# A nanobody against a MoaD/ThiS family protein

A glycine lies in a helix of the MoaD/ThiS family protein from *Caldinitratiruptor microaerophilus*. Having no side chain, it leaves an open spot beside a valine and a leucine. This helix, with a nearby strand and loop, forms the site for a 115-residue nanobody. All structures and binding effects described here are computed, and none has been measured.

Target sequence: MVIRLHGDLARAAGEHTARLSLESPLTVREVVTVLRGLYPGLGVGLDGRAGRVVVLRNRLPCLLDDPVTDGDLLDLIPEEP

Starting nanobody: QVQLVESGGGLVQAGGSLRLSCAASGFTSRILQMAWYRQAPGKEREWVAAIFLPVGETKYADSVKGRFTISRDNAKNTVYLQMNSLKPEDTAVYYCYVRSRDEYWGQGTQVTVSA

This is the structural model for those sequences.
């Protein structure tokens, strides 16, 4: 799957695009948790925003408990506080 | 109830090898990450190696790259740290870490590398 990091999140992670190969379906929340571990700088950036990040799944708004498969595209977009 | 069972620590001469194990059980949420941290006397706990179970990715601290290998068994929820070419500076208490919905820490296992 492909995850695009926007704005300050890309700077925090050190790249604009993360690529993951999912061995099984995950939720949006679980993917974000894995990303926080893979990109420690992203974890700090996300913690500083206190949940002010929009997640799109396949260019549409999604819920944290929505399922994600290996073919999906996520966008993590910081919102103004 | 969540349980983390660490084993494999001990005393070894420099250049030797040890294999640490961490078996995780009692989790009701998916395990997303298992990792090893270590803490030497008078130092802060430092990250050593991680495996991200749903994606099969591994990461290592620069100080252990090429010497340590994190792996998992086929039955899941058990990870190993193979430590080769051990140095006295690897002496520390090694902690298993598990991330699911919450974070969990093992009790630690002592690794001592003599010159």
């Amino acid at each position: 799957m492909v995850i695009r990091l926007h704005g300050d999140l890309a700077r925090a992670a050190g790249e604009h695009t993360a690529r993951l190969s999912l061995e099984s379906p995950l939720t949006v929340r679980e993917v974000v948790t894995v990303l926080r571990g893979l990109y420690p700088g992203l974890g700090v950036g996300l913690d500083g925003r206190a949940g002010r990040v929009v997640v799109l799944r396949n260019r549409l708004p999604c819920l944290l408990d929505d399922p994600v498969t290996d073919g999906d595209l996520l966008d993590l977009i910081p919102e103004e506080p | 109830q969540v349980q983390l069972v660490e084993s494999g620590g001990g005393l070894v001469q420099a250049g030797g090898s040890l294999r640490l194990s961490c078996a995780a059980s009692g989790f009701t949420s998916r395990i997303l990450q298992m990792a090893w941290y270590r803490q030497a006397p008078g130092k802060e706990r430092e990250w050593v190696a991680a495996i991200f179970l749903p994606v099969g990715e591994t990461k290592y601290a620069d100080s252990v790259k090429g010497r340590f290998t994190i792996s998992r068994d086929n039955a899941k929820n058990t990870v190993y740290l193979q430590m080769n070419s051990l140095k006295p500076e690897d002496t520390a208490v090694y902690y298993c870490y598990v991330r699911s919905r919450d974070e969990y820490w093992g009790q630690g296992t002592q690794v001592t590398v003599s010159a």

Residues are numbered sequentially along each chain, not by an antibody scheme. Mutations are always in the nanobody, and each design is built on the running best and compared with it.

At the start, the nanobody's CDR1 loop places Arg30 and Leu32 near target Glu30. CDR2 stretches from target Glu23 to Leu38, and Arg99 of CDR3 rests on target Thr33.

## CDR2 and its CDR1 neighbour

The first design, F52P, is expected to be a much weaker binder. Nanobody Phe52 lies against target Val34, Gly37 and Leu38, and with proline there the complex cannot be modelled reliably. Proline probably covers too little of this nonpolar patch, and it may also distort the backbone.

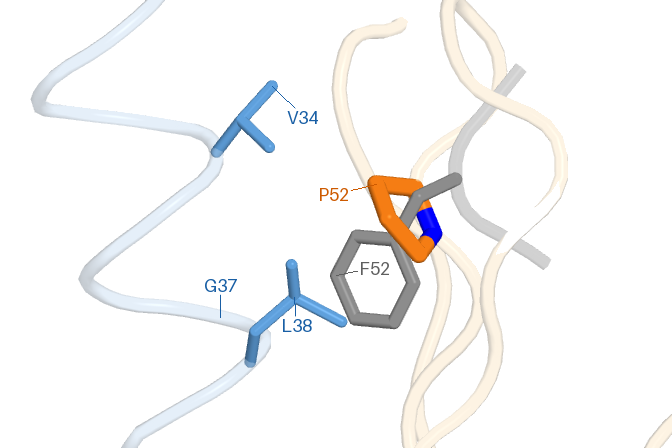
F52P beside target Val34, Gly37 and Leu38, with the old side chain in gray, the new one in orange and target residues in blue. Dashes in these pictures mark polar contacts in a single prediction; the text follows the consensus of the predictions, so the two can differ.

Combining R30K with F52L gives a large predicted loss. Nanobody Arg30 normally hydrogen-bonds to target Ser24 and the Pro25 backbone, touches Leu26 and forms a salt bridge with Glu30. Lysine keeps the charge with fewer hydrogen-bonding options, while leucine gives up the ring at 52. No dependable binding arrangement emerges, and either mutation could be responsible.

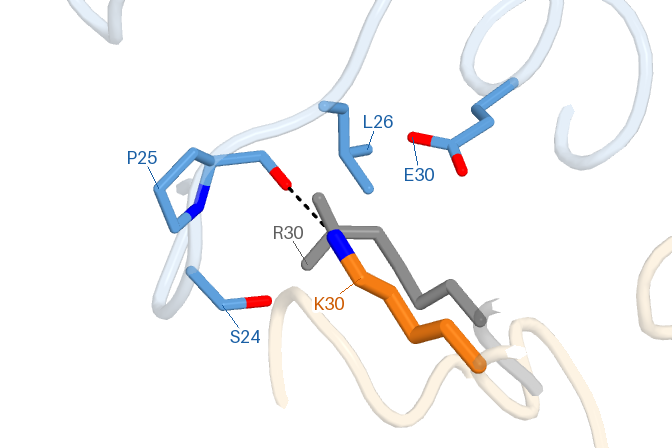
R30K with target Ser24, Pro25, Leu26 and Glu30.

With E57I, predicted affinity is higher. The nanobody's glutamate only grazes target Leu38, whereas isoleucine packs against it, and a hydrocarbon side chain plausibly suits that leucine better than a carboxylate does. The gain comes even though nanobody Phe52 loses contact with target Val34 and nanobody Lys59 stops packing on Leu38. E57I enters the running best.

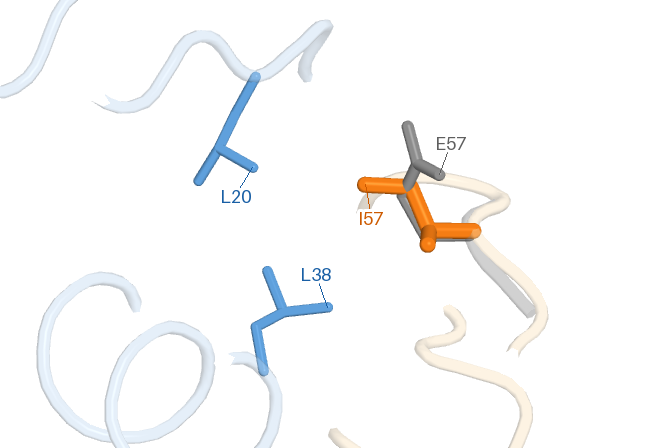
E57I near target Leu20 and Leu38.

V55T is far inferior by the score. Nanobody Val55 touches target Leu20 and Val34, but threonine keeps only the Leu20 contact. The two side chains are nearly the same shape, so the likely cost is placing a hydroxyl in a nonpolar setting. Nanobody Arg101 also moves away from target Arg29, with no evident rescue.

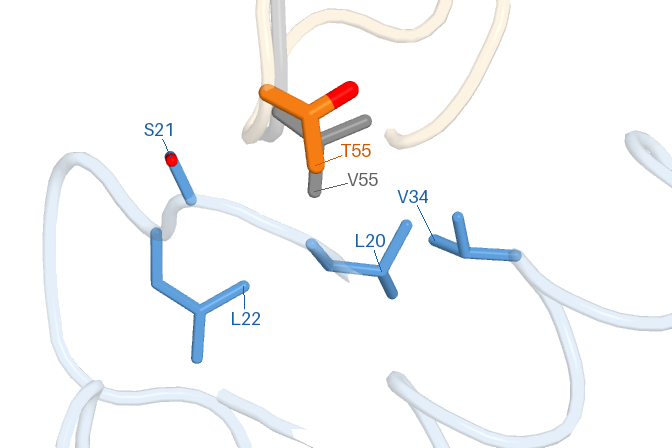
V55T among target Leu20, Ser21, Leu22 and Val34.

Together, P54N and K59M are expected to hurt badly. In the running best, nanobody Pro54 makes a backbone-to-backbone hydrogen bond with target Glu23 and rests on Leu26, while Lys59 hydrogen-bonds to the target's Leu38 backbone. Methionine cannot donate that bond. The nanobody now docks differently, with Asn54 brushing target Thr33 and Met59 against Leu20 and Leu22, and the two mutations' effects cannot be separated.

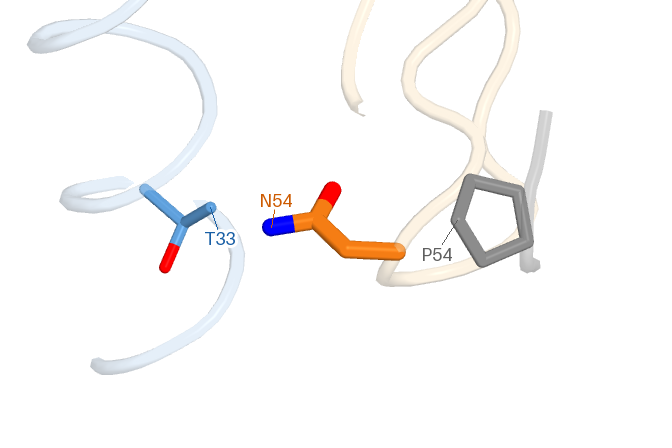
P54N near target Thr33, with the earlier nanobody superimposed on this design's pose.

## CDR3, CDR1 and the target helix

R101E leaves predicted affinity essentially unchanged. Nanobody Arg101 sits near the like charge of target Arg29, so reversing it might seem useful. The glutamate finds no lasting partner, however, which suggests that this position contributes little. Arg101 stays.

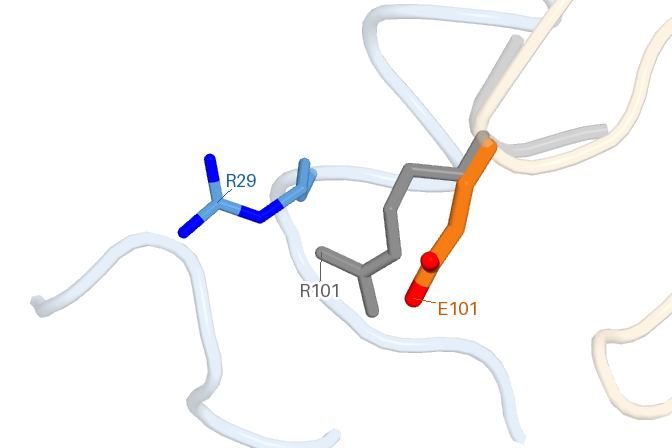
R101E and target Arg29.

The design carrying L32Y and I57A is expected to be a far weaker binder. Nanobody Leu32 fits against target Glu30, Thr33 and Val34, and Ile57 covers Leu38. With both changed, the model finds no convincing placement. Tyrosine may crowd the helix and alanine may fall short of Leu38, but neither is tested alone.

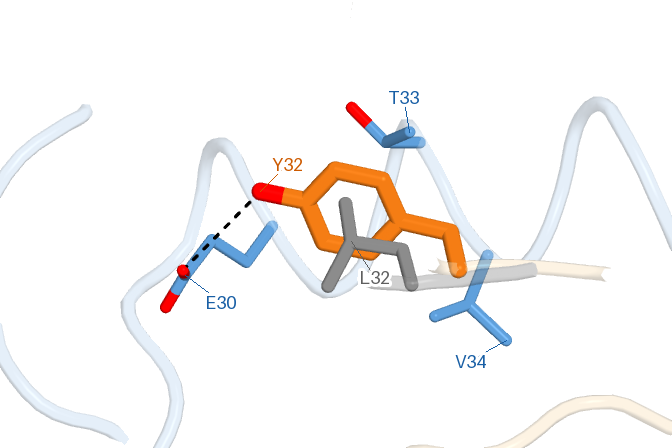
L32Y facing target Glu30, Thr33 and Val34.

R99T brings a predicted loss. Nanobody Arg99 lies along target Thr33, which the shorter threonine scarcely reaches. Side-chain length therefore seems to matter here.

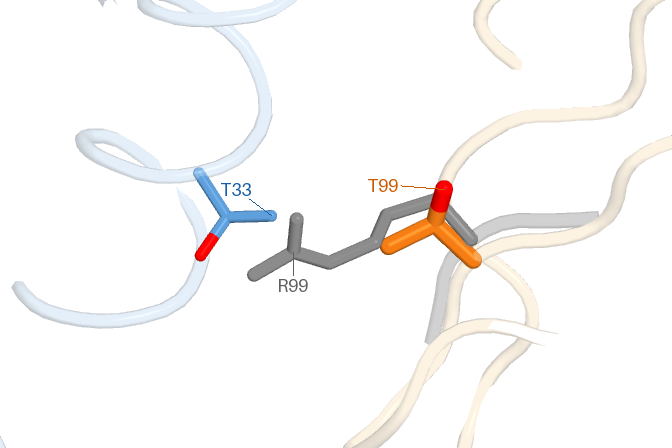
R99T beside target Thr33.

R101N is about level with the running best by the score. Asparagine removes the positive charge near target Arg29 and makes no stable contact of its own. Since neither reversing nor neutralizing the charge matters much, the repulsion is probably weak, and Arg101 is again retained.

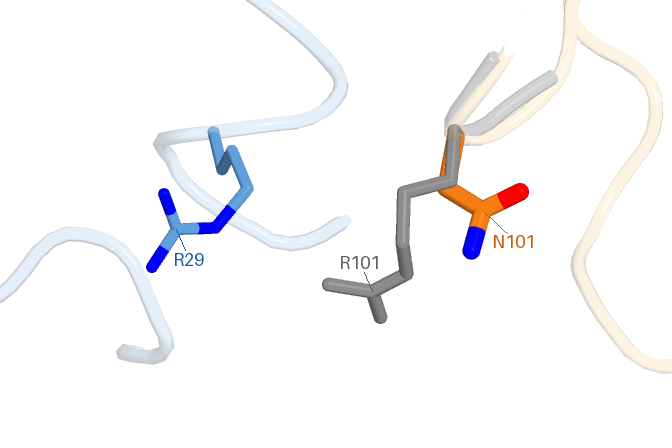
R101N and target Arg29.

For L32I with K59W, predicted affinity is much lower. The complex is too uncertain to assign new contacts. Isoleucine branches closer to the backbone than leucine and may fit less well against target Glu30, Thr33 and Val34. Tryptophan replaces the flexible lysine that bonds to the target's Leu38 backbone with a bulky ring. Either could explain the result.

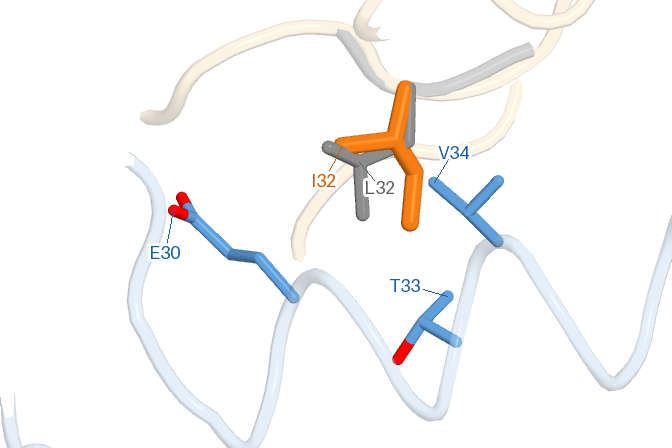
L32I with target Glu30, Thr33 and Val34, the variant superimposed on the earlier design's pose.

Q33S and R99S produce a large predicted loss. Nanobody Gln33 has a marginal contact with target Gly37 that serine does not maintain, and Ser99 only skims target Thr33. Nanobody Val55 also loses target Val34, and Arg101 leaves the vicinity of target Arg29. The result agrees with a need for reach at 99, though Q33S may share the cost.

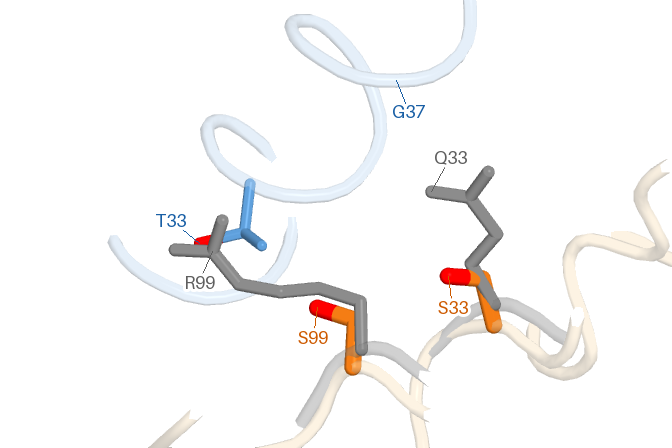
R99S and Q33S near target Thr33 and Gly37.

## CDR2 from the target's Glu23 to Leu38

P54R is expected neither to help nor to hurt appreciably. Arginine preserves both the backbone hydrogen bond to target Glu23 and the packing on Leu26, so proline's ring appears dispensable. Nanobody Arg30 loses its hydrogen bonds to target Ser24 and Pro25 with no clear net penalty. The running best keeps Pro54.

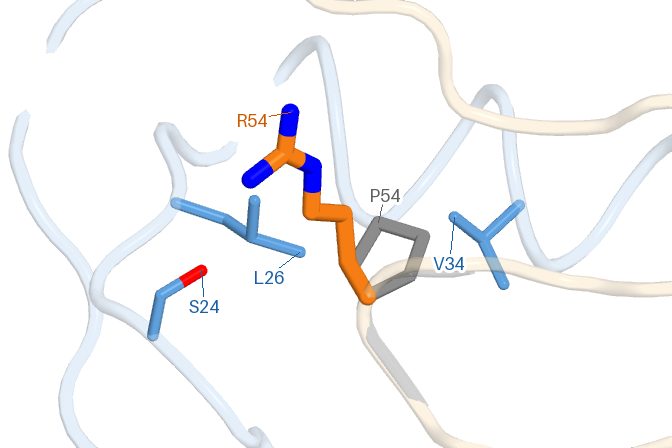
P54R among target Ser24, Leu26 and Val34.

Pairing V55F with I57E is far inferior by the score. The nanobody no longer settles into a credible position. Returning to glutamate undoes the earlier gain at target Leu38, and phenylalanine may be too large for valine's place between target Leu20 and Val34.

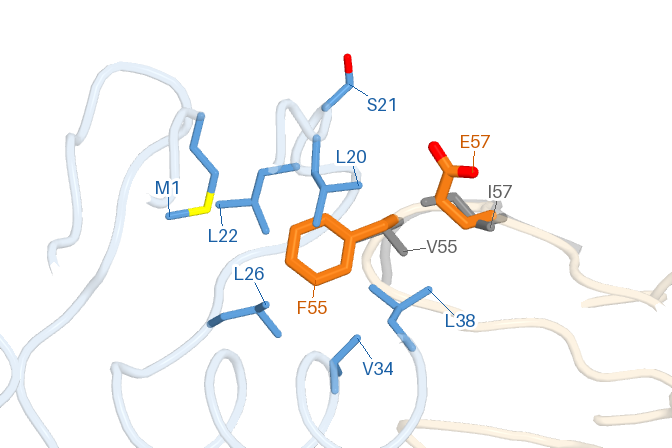
V55F and I57E with the surrounding target residues, including Leu20, Val34 and Leu38.

F52I with I57T lowers predicted affinity sharply. Nanobody Ile52 keeps target Gly37 and Leu38 and adds Val34, while Thr57 still touches Leu38. Target Val34 gains nanobody Pro54 as a neighbour but loses Leu32 and Val55. The contacts alone do not explain so large a drop, although the missing ring, the added hydroxyl and the shifted packing could each contribute.

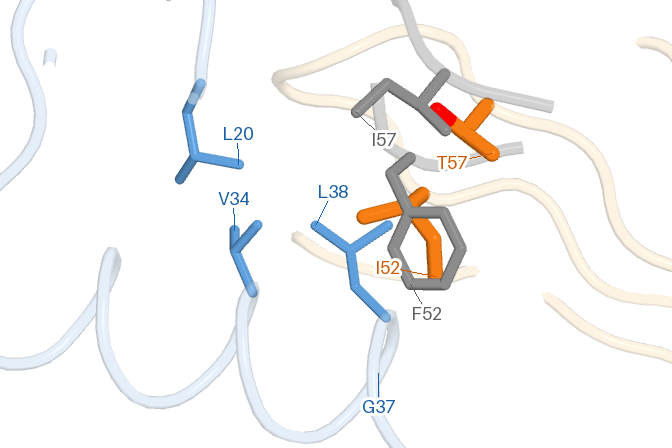
F52I and I57T against target Leu20, Val34, Gly37 and Leu38.

The F52D and R101E design is expected to be a much weaker binder. It yields no trustworthy complex. Because R101E alone is neutral, F52D is the likely cause: it puts a small, charged group where the phenyl ring covers target Gly37 and Leu38.

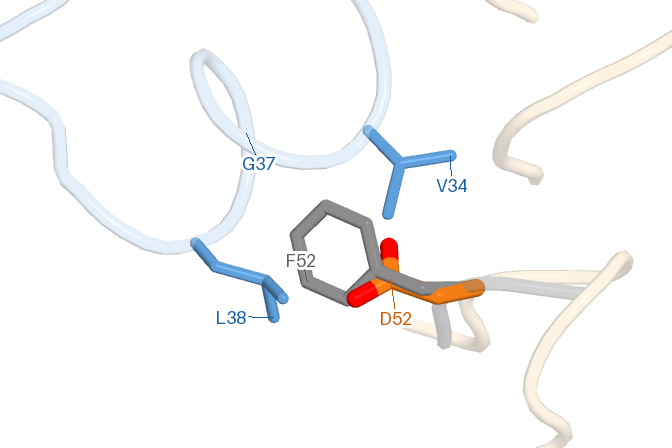
F52D beside target Val34, Gly37 and Leu38.

## The rim of the interface

Q33E with R99Q gives a predicted gain. Nanobody Glu33 grazes target Gly37 as glutamine did, and Gln99 keeps the packing on target Thr33 that threonine and serine largely lose. The contacts do not account for the improvement. Both mutations make the nanobody less positive, which may help, but neither can be credited alone. Both join the running best.

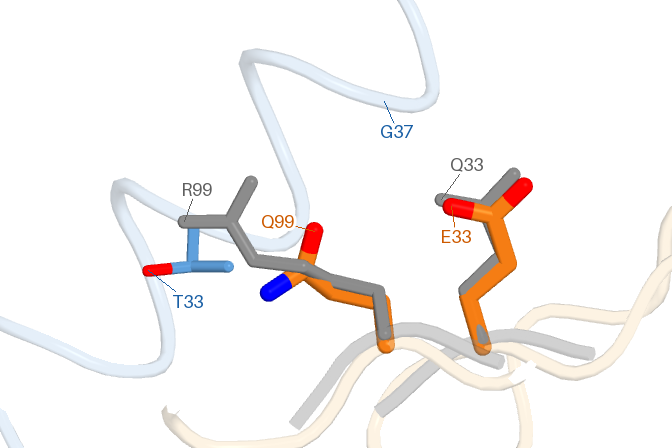
R99Q and Q33E near target Thr33 and Gly37.

Adding R30L and L53P is expected to make a stronger binder. Leucine gives up nanobody Arg30's salt bridge with target Glu30 and its hydrogen bond to the Pro25 backbone, and only lightly touches Ser24, Pro25, Leu26 and Glu30. Nanobody Pro53, like the leucine before it, just brushes target Glu23. Framework Arg72 loses its salt bridge with that glutamate, and nanobody Arg101 no longer sits near target Arg29.

These contacts offer no clear reason for the gain. Exposed salt bridges often contribute little, and proline might stiffen CDR2 in a useful shape. The pair is carried forward.

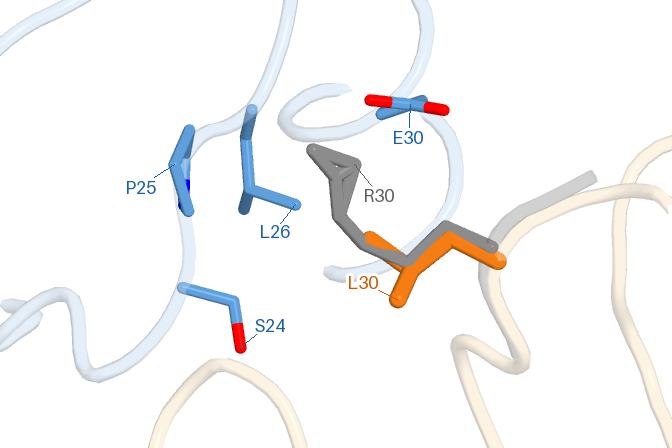
R30L with target Ser24, Pro25, Leu26 and Glu30.

F52L with G56R is inferior by the score. Nanobody Leu52 still contacts target Gly37 and Leu38, Arg56 packs against target Glu23 and forms a salt bridge where glycine hardly touched, and nanobody Lys59 regains its packing on Leu38. The added contacts evidently do not ensure a gain. Leucine may cover the helix less well than a flat ring, or the loop may need glycine's backbone freedom.

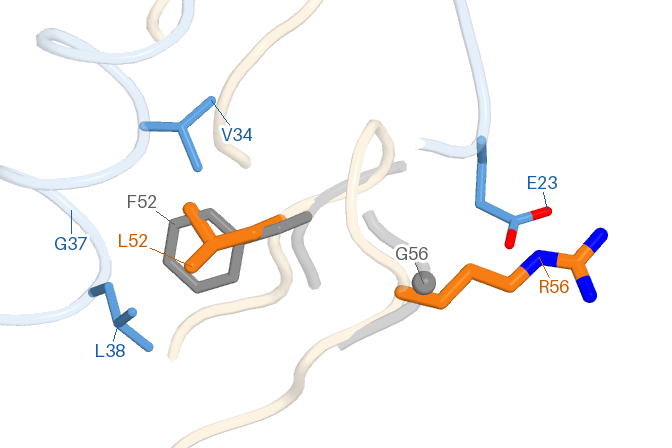
F52L and G56R near target Glu23, Val34, Gly37 and Leu38.

L30S and P53Y together bring a large predicted loss. Nanobody Ser30 retains only a faint contact with target Glu30, and Tyr53 touches target Glu23 no more than proline did. Such modest contact changes explain little, so lost cover over the target loop or altered CDR2 geometry remain only possibilities.

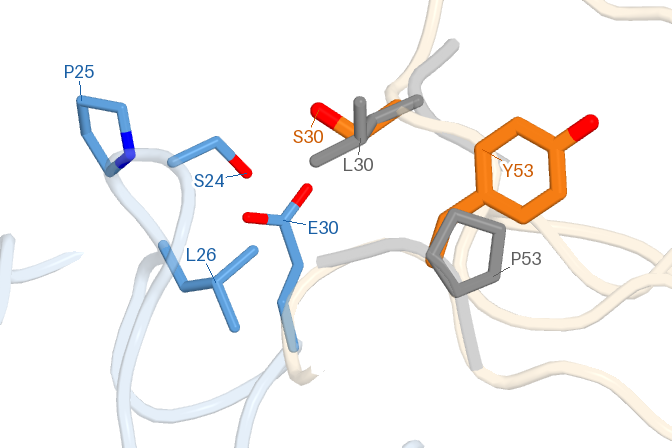
L30S and P53Y with target Ser24, Pro25, Leu26 and Glu30.

## The interface as a whole

The best design overall carries R30L, Q33E, L53P, E57I and R99Q. Its predicted affinity is far higher than that of the starting nanobody, and its interface is modelled with confidence.

Final nanobody: QVQLVESGGGLVQAGGSLRLSCAASGFTSLILEMAWYRQAPGKEREWVAAIFPPVGITKYADSVKGRFTISRDNAKNTVYLQMNSLKPEDTAVYYCYVQSRDEYWGQGTQVTVSA

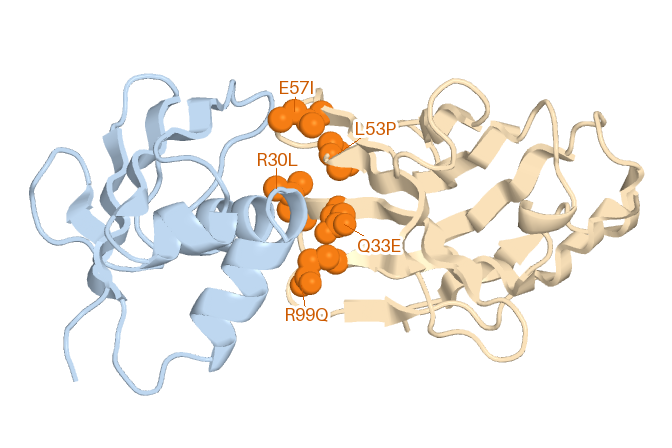
The final complex, with the target in pale blue, the nanobody in pale orange and the side chains that differ from the start as orange spheres.

The predictions favor close nonpolar packing along the target helix. Nanobody position 52 does best with phenylalanine over target Gly37 and Leu38, position 55 with valine between target Leu20 and Val34, and position 57 with isoleucine on target Leu38. Leu32, against target Glu30, Thr33 and Val34, is also worth keeping, although it is only ever changed alongside another residue.

Around this core, the favored design has hydrogen bonds from the nanobody backbone at 54 to target Glu23 and Ser24, and from nanobody Lys59 to the target's Leu38 backbone. Position 99 appears to need a side chain long enough to lie on target Thr33, with glutamine favored in combination with nanobody Glu33. Leu30 and Pro53 are likewise supported as a pair, while 54 tolerates arginine and 101 tolerates different charges.

The predictions argue against replacing the ring at 52, putting polar groups at 55 or 57, or shortening 99 to threonine or serine. They give little reason to pursue salt bridges at the rim at the expense of the nonpolar fit.